# Substitutions in a minibinder against a FAS1-like dehydratase domain

The target is a bacterial protein containing a FAS1-like dehydratase domain. Its binding site combines the exposed edge of a β-sheet with neighbouring helices rich in hydrophobic residues.

Target sequence: MIDRSFIGHVFDPFTVEVEKGRIRFFARTIGETNPVFTDEAAARAAGYASLPLPPTQLFCLEMDGPDPFLFFNRLGLDFARLLHGEQSFAYQRVVCAGERLTFTQTVADIYDKKNGALEFVLRETAVDDEAGRRVADLKSTLVIRNG

Starting minibinder, 78 residues: GEVDVDIDMDEVDMDRIRRAVKEYALRFRGVSEEEAEEYAERPGIFWARAIESGINDANRALDEDPDVNEIRIRNLDV

A model of the two together, with the target as the first chain:
Amino acid sequence: MIDRSFIGHVFDPFTVEVEKGRIRFFARTIGETNPVFTDEAAARAAGYASLPLPPTQLFCLEMDGPDPFLFFNRLGLDFARLLHGEQSFAYQRVVCAGERLTFTQTVADIYDKKNGALEFVLRETAVDDEAGRRVADLKSTLVIRNG
Amino acid sequence: GEVDVDIDMDEVDMDRIRRAVKEYALRFRGVSEEEAEEYAERPGIFWARAIESGINDANRALDEDPDVNEIRIRNLDV
Repeated sequence: MIDRSFIGHVFDPFTVEVEKGRIRFFARTIGETNPVFTDEAAARAAGYASLPLPPTQLFCLEMDGPDPFLFFNRLGLDFARLLHGEQSFAYQRVVCAGERLTFTQTVADIYDKKNGALEFVLRETAVDDEAGRRVADLKSTLVIRNG
Repeated sequence: GEVDVDIDMDEVDMDRIRRAVKEYALRFRGVSEEEAEEYAERPGIFWARAIESGINDANRALDEDPDVNEIRIRNLDV
């Protein structure tokens, strides 16, 4: 059983730069054909300062931190039993290449169902720009199958 | 507004996703081949599946409806 005393724990923030090469790679991987995401001249013509970040790529950037497994290891989660139940993104604005984003992860809840056969961890992540303004809120529901 | 996306993980090509995540790690994280394989095999690959399927729909919704500012992706197998 996951230690419930972690509820409310705030992990040390980390910063990731939004890089054009990663945006281009991501766009190709998901089959995105809009040239705004791969051609910087097209992006600027559309009114962006550089390539806009596909909104859900924020989760990939969250996993690009210096220790992508810290959250899981700190809670003692067994990767062999770990499933991802839900992910949500709430955006305040479009982020573009060249920005630096700071991610702050919090354990918002830990609970179980079926007498501990299923455990759930709710992670909330605040994403802030260099001016300290919130650009997005991420929520991840992790599911651990114990039985 | 919000876009909801339901993902059936049985319909996801996990081998393609694992290869893409490994290539990403090699190109952008500066890690060894062994480390990139480990990265591709951990929870990130579940994420890649859910995100890849949902991103095409979510990005199209954002292009068509500028009022959409929230995306929720659910794994149907959980």

All structures and binding changes here are computed predictions, not measurements. Each mutant is built on, and compared with, the best design so far, called the parent.

## W47M+I55P

In the binder's second helix, Trp47 touches target His84 and Gln87, while Ile55 meets target Phe26, Ile30 and Thr56. When you put W47M+I55P into the binder, predicted affinity falls sharply. No reliable bound arrangement emerges. Proline may disrupt the helix, although its effect cannot be separated from losing the tryptophan.

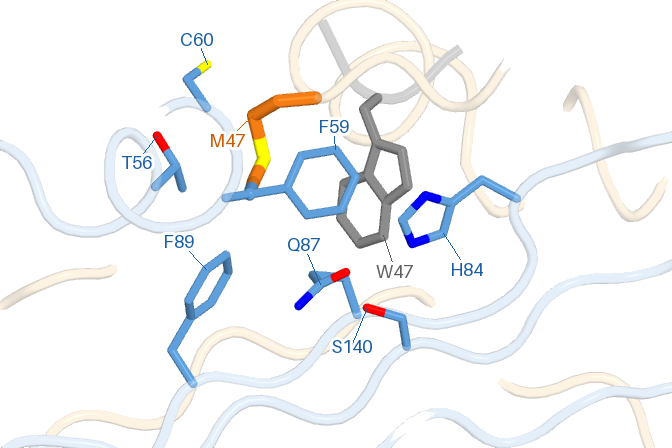
W47M near target His84 and Gln87, with the old side chain gray, the new one orange and target residues blue. Throughout, dashed lines are the polar contacts of just the one model drawn; the discussion ignores those that don't recur across predictions.

## R49I

Binder Arg49, also in the second helix, has no consistent target contact. If R49I is made, binding is predicted to be far better, and this mutant becomes the parent. Ile49 rests against target His84, and nearby contacts rearrange, with binder Phe46 reaching target Phe59. A compact nonpolar side chain plausibly helps the helix settle into the site.

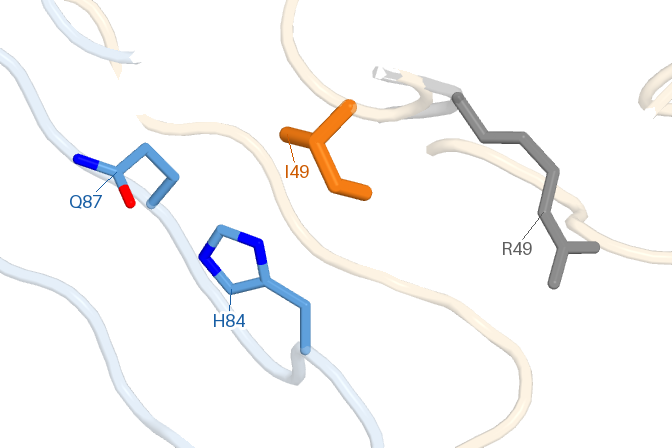
R49I beside target His84 and Gln87, with the old binder overlaid on the new pose.

## F28L+I55M

Phe28, in the binder's first helix, covers target Gly21, Arg22 and Phe25; binder Ile55 touches target Ile30. F28L+I55M is flagged for a large predicted affinity loss. Leu28 loses target Gly21, Met55 shifts to target Phe26 and Thr56, and binder Tyr39 loses its contacts. Together, the substitutions may unseat the helices.

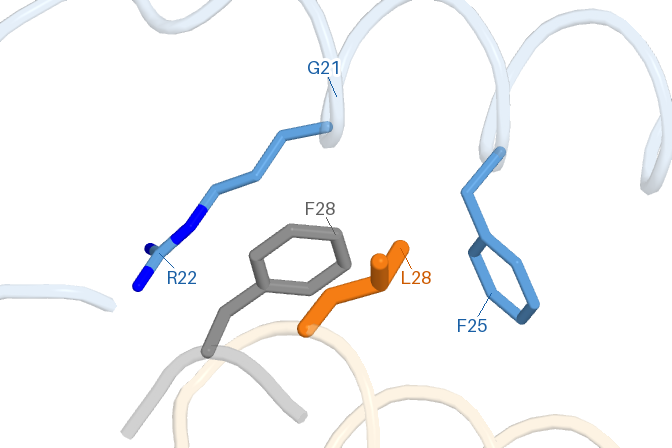
F28L beside target Gly21, Arg22 and Phe25.

## Y39F+E52H

In the binder's second helix, Tyr39 touches target Pro68 and hydrogen-bonds to the backbone of target Met63; Glu52 has no regular target partner. When you introduce Y39F+E52H, predicted affinity holds, and the parent stays. Phe39 keeps the proline contact and His52 remains unengaged, suggesting that the tyrosine's hydrogen bond is dispensable.

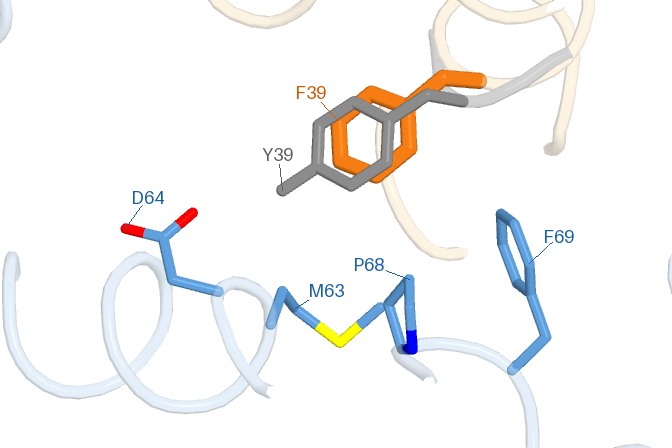
Y39F near target Met63 and Pro68.

## A20E

Ala20, in the binder's first helix, only grazes target Phe25 and Thr29. If A20E is made, binding is expected to be comparable. Glu20 forms a salt bridge with target Arg28 and a hydrogen bond with target Thr29. These may merely repay the cost of stripping water from the charged groups.

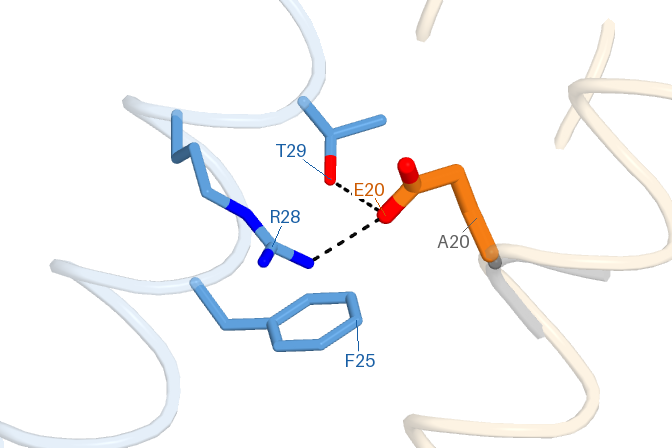
A20E beside target Phe25, Arg28 and Thr29.

## G54F+V78S

The binder's second-helix Gly54 skims target Ile30 and Thr56, while its terminal Val78 lies against target Leu83, Gly85 and Val143. The prediction flags G54F+V78S for an affinity loss. Phe54 finds no lasting partner, Ser78 makes only faint contact, and binder Ala50 loses target Thr56. Lost hydrophobic contact and a displaced helix could both contribute.

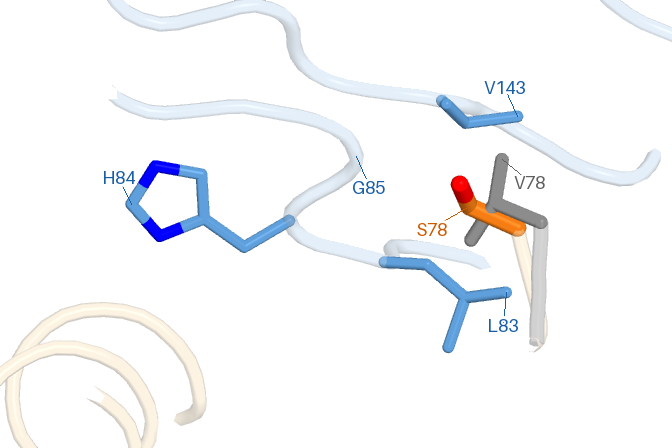
V78S near target Leu83, Gly85 and Val143.

## E70Y+I73H

On the binder strand that pairs with the target's sheet, Glu70 touches target Ala90, and Ile73 meets target Phe89. When you introduce E70Y+I73H, predicted affinity falls. Tyr70 adds target Ser88; His73 keeps its backbone bond to target Gln87 but loses Phe89. Histidine may be too polar for this spot.

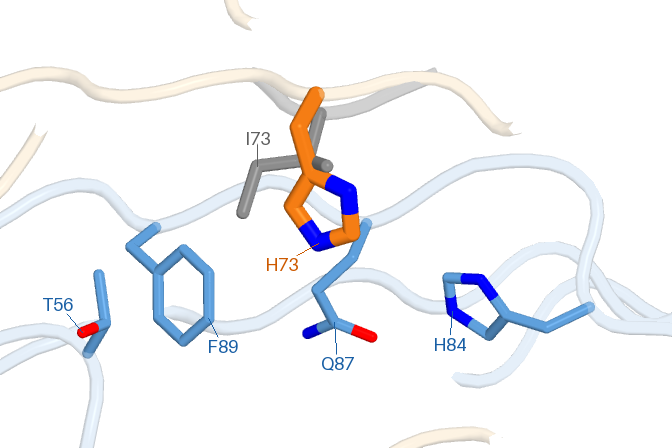
I73H near target Gln87 and Phe89.

## R42K+P43F

In the binder's second helix, Arg42 contacts target Phe69 and Phe79, and Pro43 contacts target Met63 and Phe69. If R42K+P43F is made, binding is predicted to be better, and both substitutions carry forward. Lys42 keeps the same partners, while Phe43 adds target Pro68, Phe72 and Phe79. Filling this aromatic patch is the likely benefit, though neither substitution is tested alone.

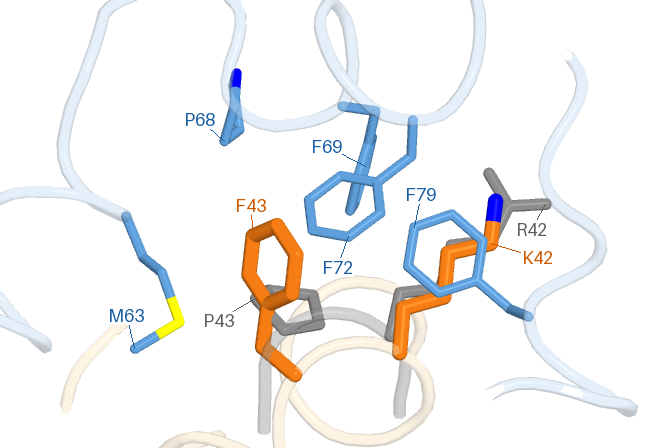
R42K+P43F among target Met63, Pro68, Phe69, Phe72 and Phe79.

## E38M

Glu38, in the binder's second helix, leans on target Phe69. E38M is flagged as making little difference to predicted affinity. Met38 touches the same ring and reaches nothing new, so its extra hydrophobicity apparently goes unused.

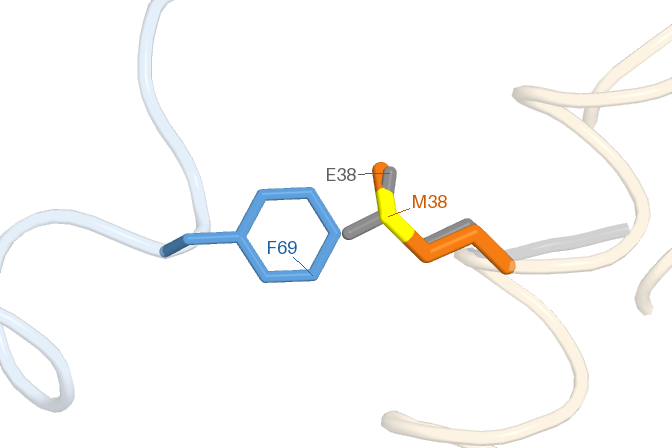
E38M beside target Phe69.

## A50Y+N59W

The binder's second-helix Ala50 sits against target Phe26 and Thr56, and its third-helix Asn59 against target Pro54 and Pro55. When you put in A50Y+N59W, predicted affinity drops. Tyr50 reaches target Phe59, Cys60, Gln87 and Phe89 but loses alanine's backbone hydrogen bond to target Thr56. Trp59 meets target Phe37 and Pro55. The new contacts may reflect crowding more than fit.

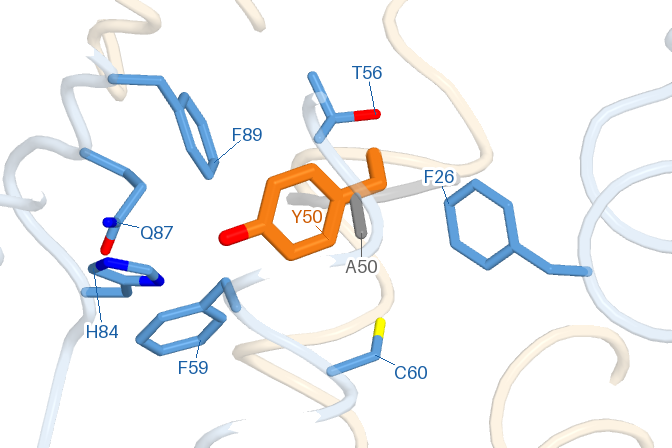
A50Y near target Thr56, Phe59, Cys60 and Phe89.

## R16T+N75H

The binder's first-helix Arg16 brushes target Thr29, and its strand residue Asn75 hydrogen-bonds to the backbone of target His84 and Gly85. If R16T+N75H is made, binding is expected to be poorer. Thr16 has no persistent contact, while His75 keeps those bonds and adds another to target His84. The contacts do not readily explain the decline.

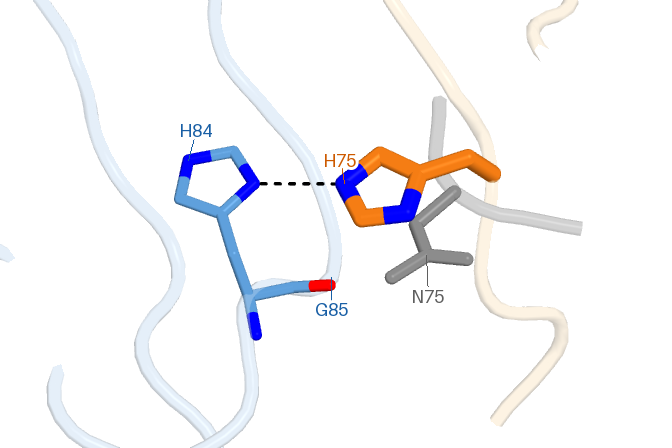
N75H beside target His84 and Gly85.

## F46V+I51V

In the binder's second helix, Phe46 nestles among target Phe59, Met63, Phe72, Leu82, His84 and Leu142, while Ile51 touches target Thr29 and Ile30. F46V+I51V is flagged as roughly neutral for predicted affinity. Val46 retains only target Phe59 and Met63, and Val51 meets target Phe26 and Ile30. New contacts from binder Trp47 to target Phe25 and Phe26 may compensate.

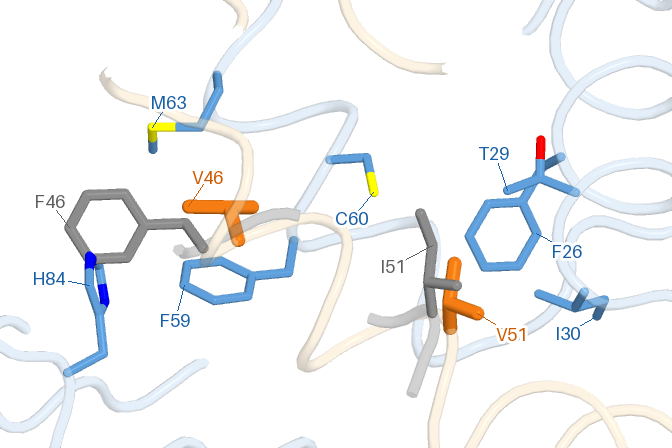
F46V+I51V near target Phe26, Ile30, Phe59 and Met63.

## A20I+F46P

Binder Ala20 still lies at the fringe of target Phe25 and Thr29, and binder Phe46 occupies its hydrophobic pocket. When you introduce A20I+F46P, predicted affinity holds. Ile20 engages both neighbours more fully, while Pro46 keeps just target Phe59 and Met63. Either both substitutions matter little, or a gain offsets a loss.

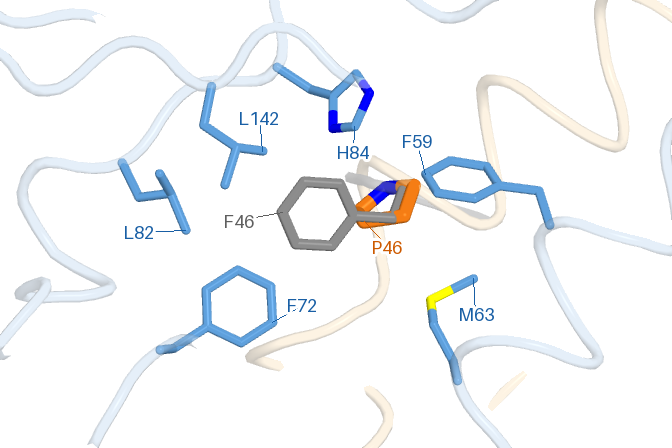
F46P among target Phe59, Met63, Phe72 and Leu142.

## A50T+I73R

Binder Ala50 contacts target Phe26 and Thr56, and binder Ile73 rests on target Phe89. If A50T+I73R is made, binding is predicted to be far poorer. Thr50 touches target Thr56, Phe59 and Cys60 but lacks alanine's backbone hydrogen bond. Arg73 stays paired with the sheet yet loses target Phe89. As in the earlier mutants, bulk at 50 and polarity at 73 are plausible causes.

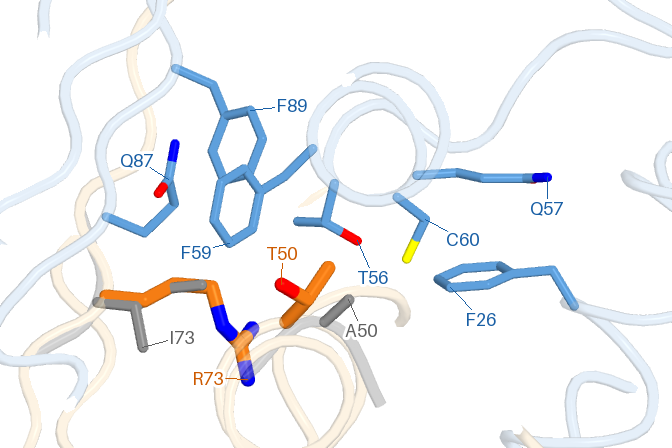
A50T+I73R near target Thr56, Phe59, Gln87 and Phe89.

## A20I+D63L

Binder Ala20 lightly contacts target Phe25 and Thr29, and Asp63, in the binder's third helix, just reaches target Asn34 and Tyr48. A20I+D63L is flagged for a predicted affinity gain and becomes the parent. Ile20 again engages its neighbours, while Leu63 settles against target Phe37, Pro55 and Val94. The pair probably helps by burying more nonpolar surface.

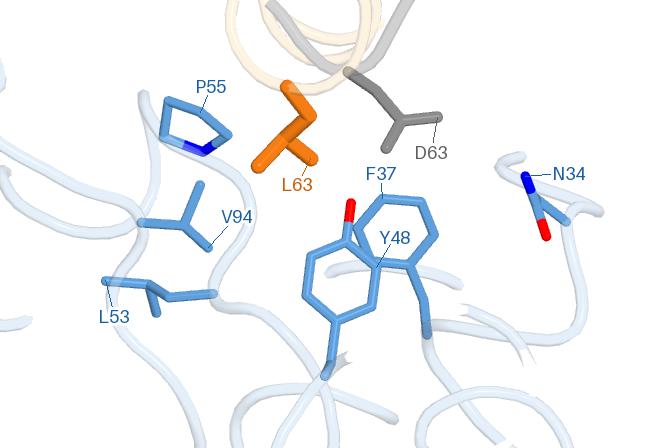
D63L near target Phe37, Pro55 and Val94.

## I51V+N75S

Binder Ile51 touches target Thr29 and Ile30, and binder Asn75 bonds to target His84 and Gly85. When you put in I51V+N75S, predicted affinity is about the same. Both new residues keep those partners. Binder Leu76 takes over from Val78 against target Leu83 and Val143, perhaps an even trade.

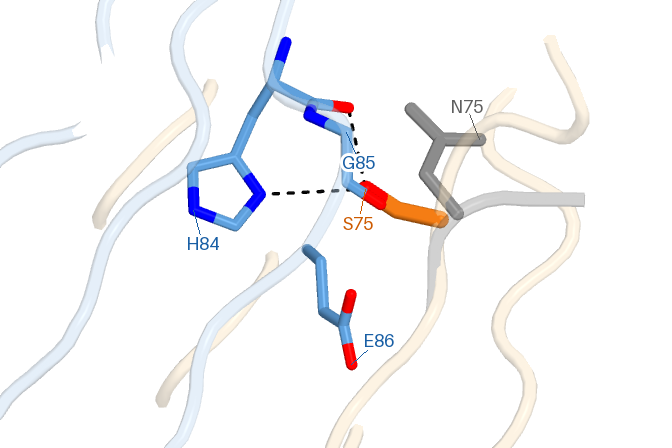
N75S beside target His84, Gly85 and Glu86.

## F28E+R74Y

Binder Phe28 covers target Gly21, Arg22 and Phe25, while Arg74, on the binder's strand, touches target Glu86. If F28E+R74Y is made, binding is expected to be comparable. Tyr74 keeps its partner. Glu28 retains target Gly21 and Arg22 but loses Phe25 and approaches the like-charged target Glu19. The contacts leave this tolerance unexplained.

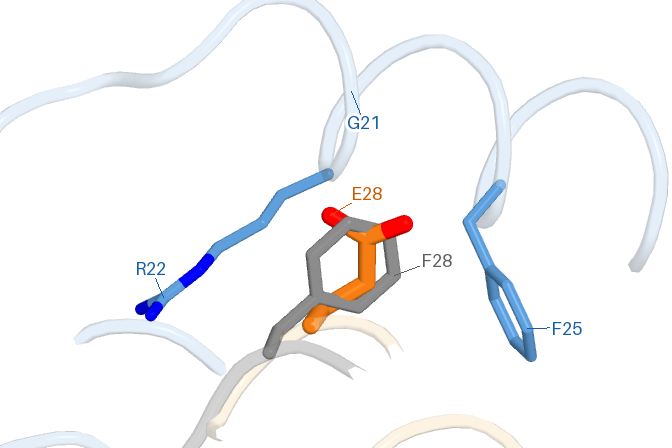
F28E beside target Gly21, Arg22 and Phe25.

## What this target wants from a binder

The best design carries A20I+R42K+P43F+R49I+D63L. Its interface is confidently modelled, and its predicted binding is far better than the starting design's.

Final sequence: GEVDVDIDMDEVDMDRIRRIVKEYALRFRGVSEEEAEEYAEKFGIFWAIAIESGINDANRALLEDPDVNEIRIRNLDV

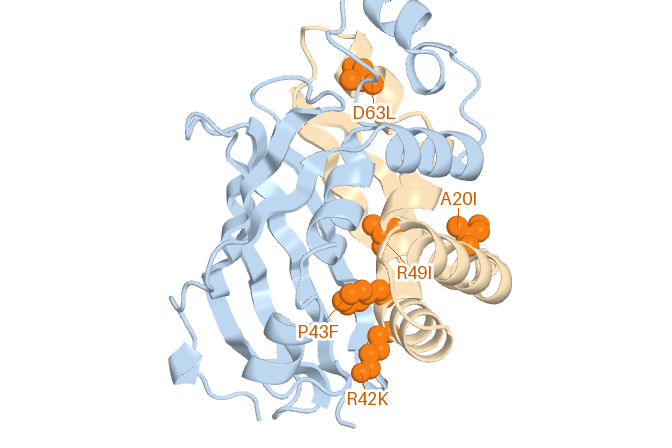
The final complex, with the target pale blue, the binder pale orange and side chains that differ from the start as orange spheres.

The predictions favor a binder that extends the target's sheet while laying hydrophobic helical faces beside it. Binder residues 69, 71, 73 and 75 pair through their backbones with target Tyr91, Phe89, Gln87 and Gly85.

The clearest side-chain preference is isoleucine at binder position 49, against target His84. Paired substitutions also support an aromatic ring at 43, among target Phe69, Phe72 and Phe79, and aliphatic residues at 20 and 63, near target Phe25 and Phe37 respectively. Binder position 46 accepts smaller residues in the combinations tried, and a salt bridge from position 20 brings no evident gain.

With less certainty, because these substitutions come in pairs, the predictions favor keeping binder positions 50 and 54 small, and 55, 73 and 78 branched and hydrophobic. They argue against proline or methionine at 55, extra bulk facing target Thr56, and polar side chains against target Phe89 or Val143.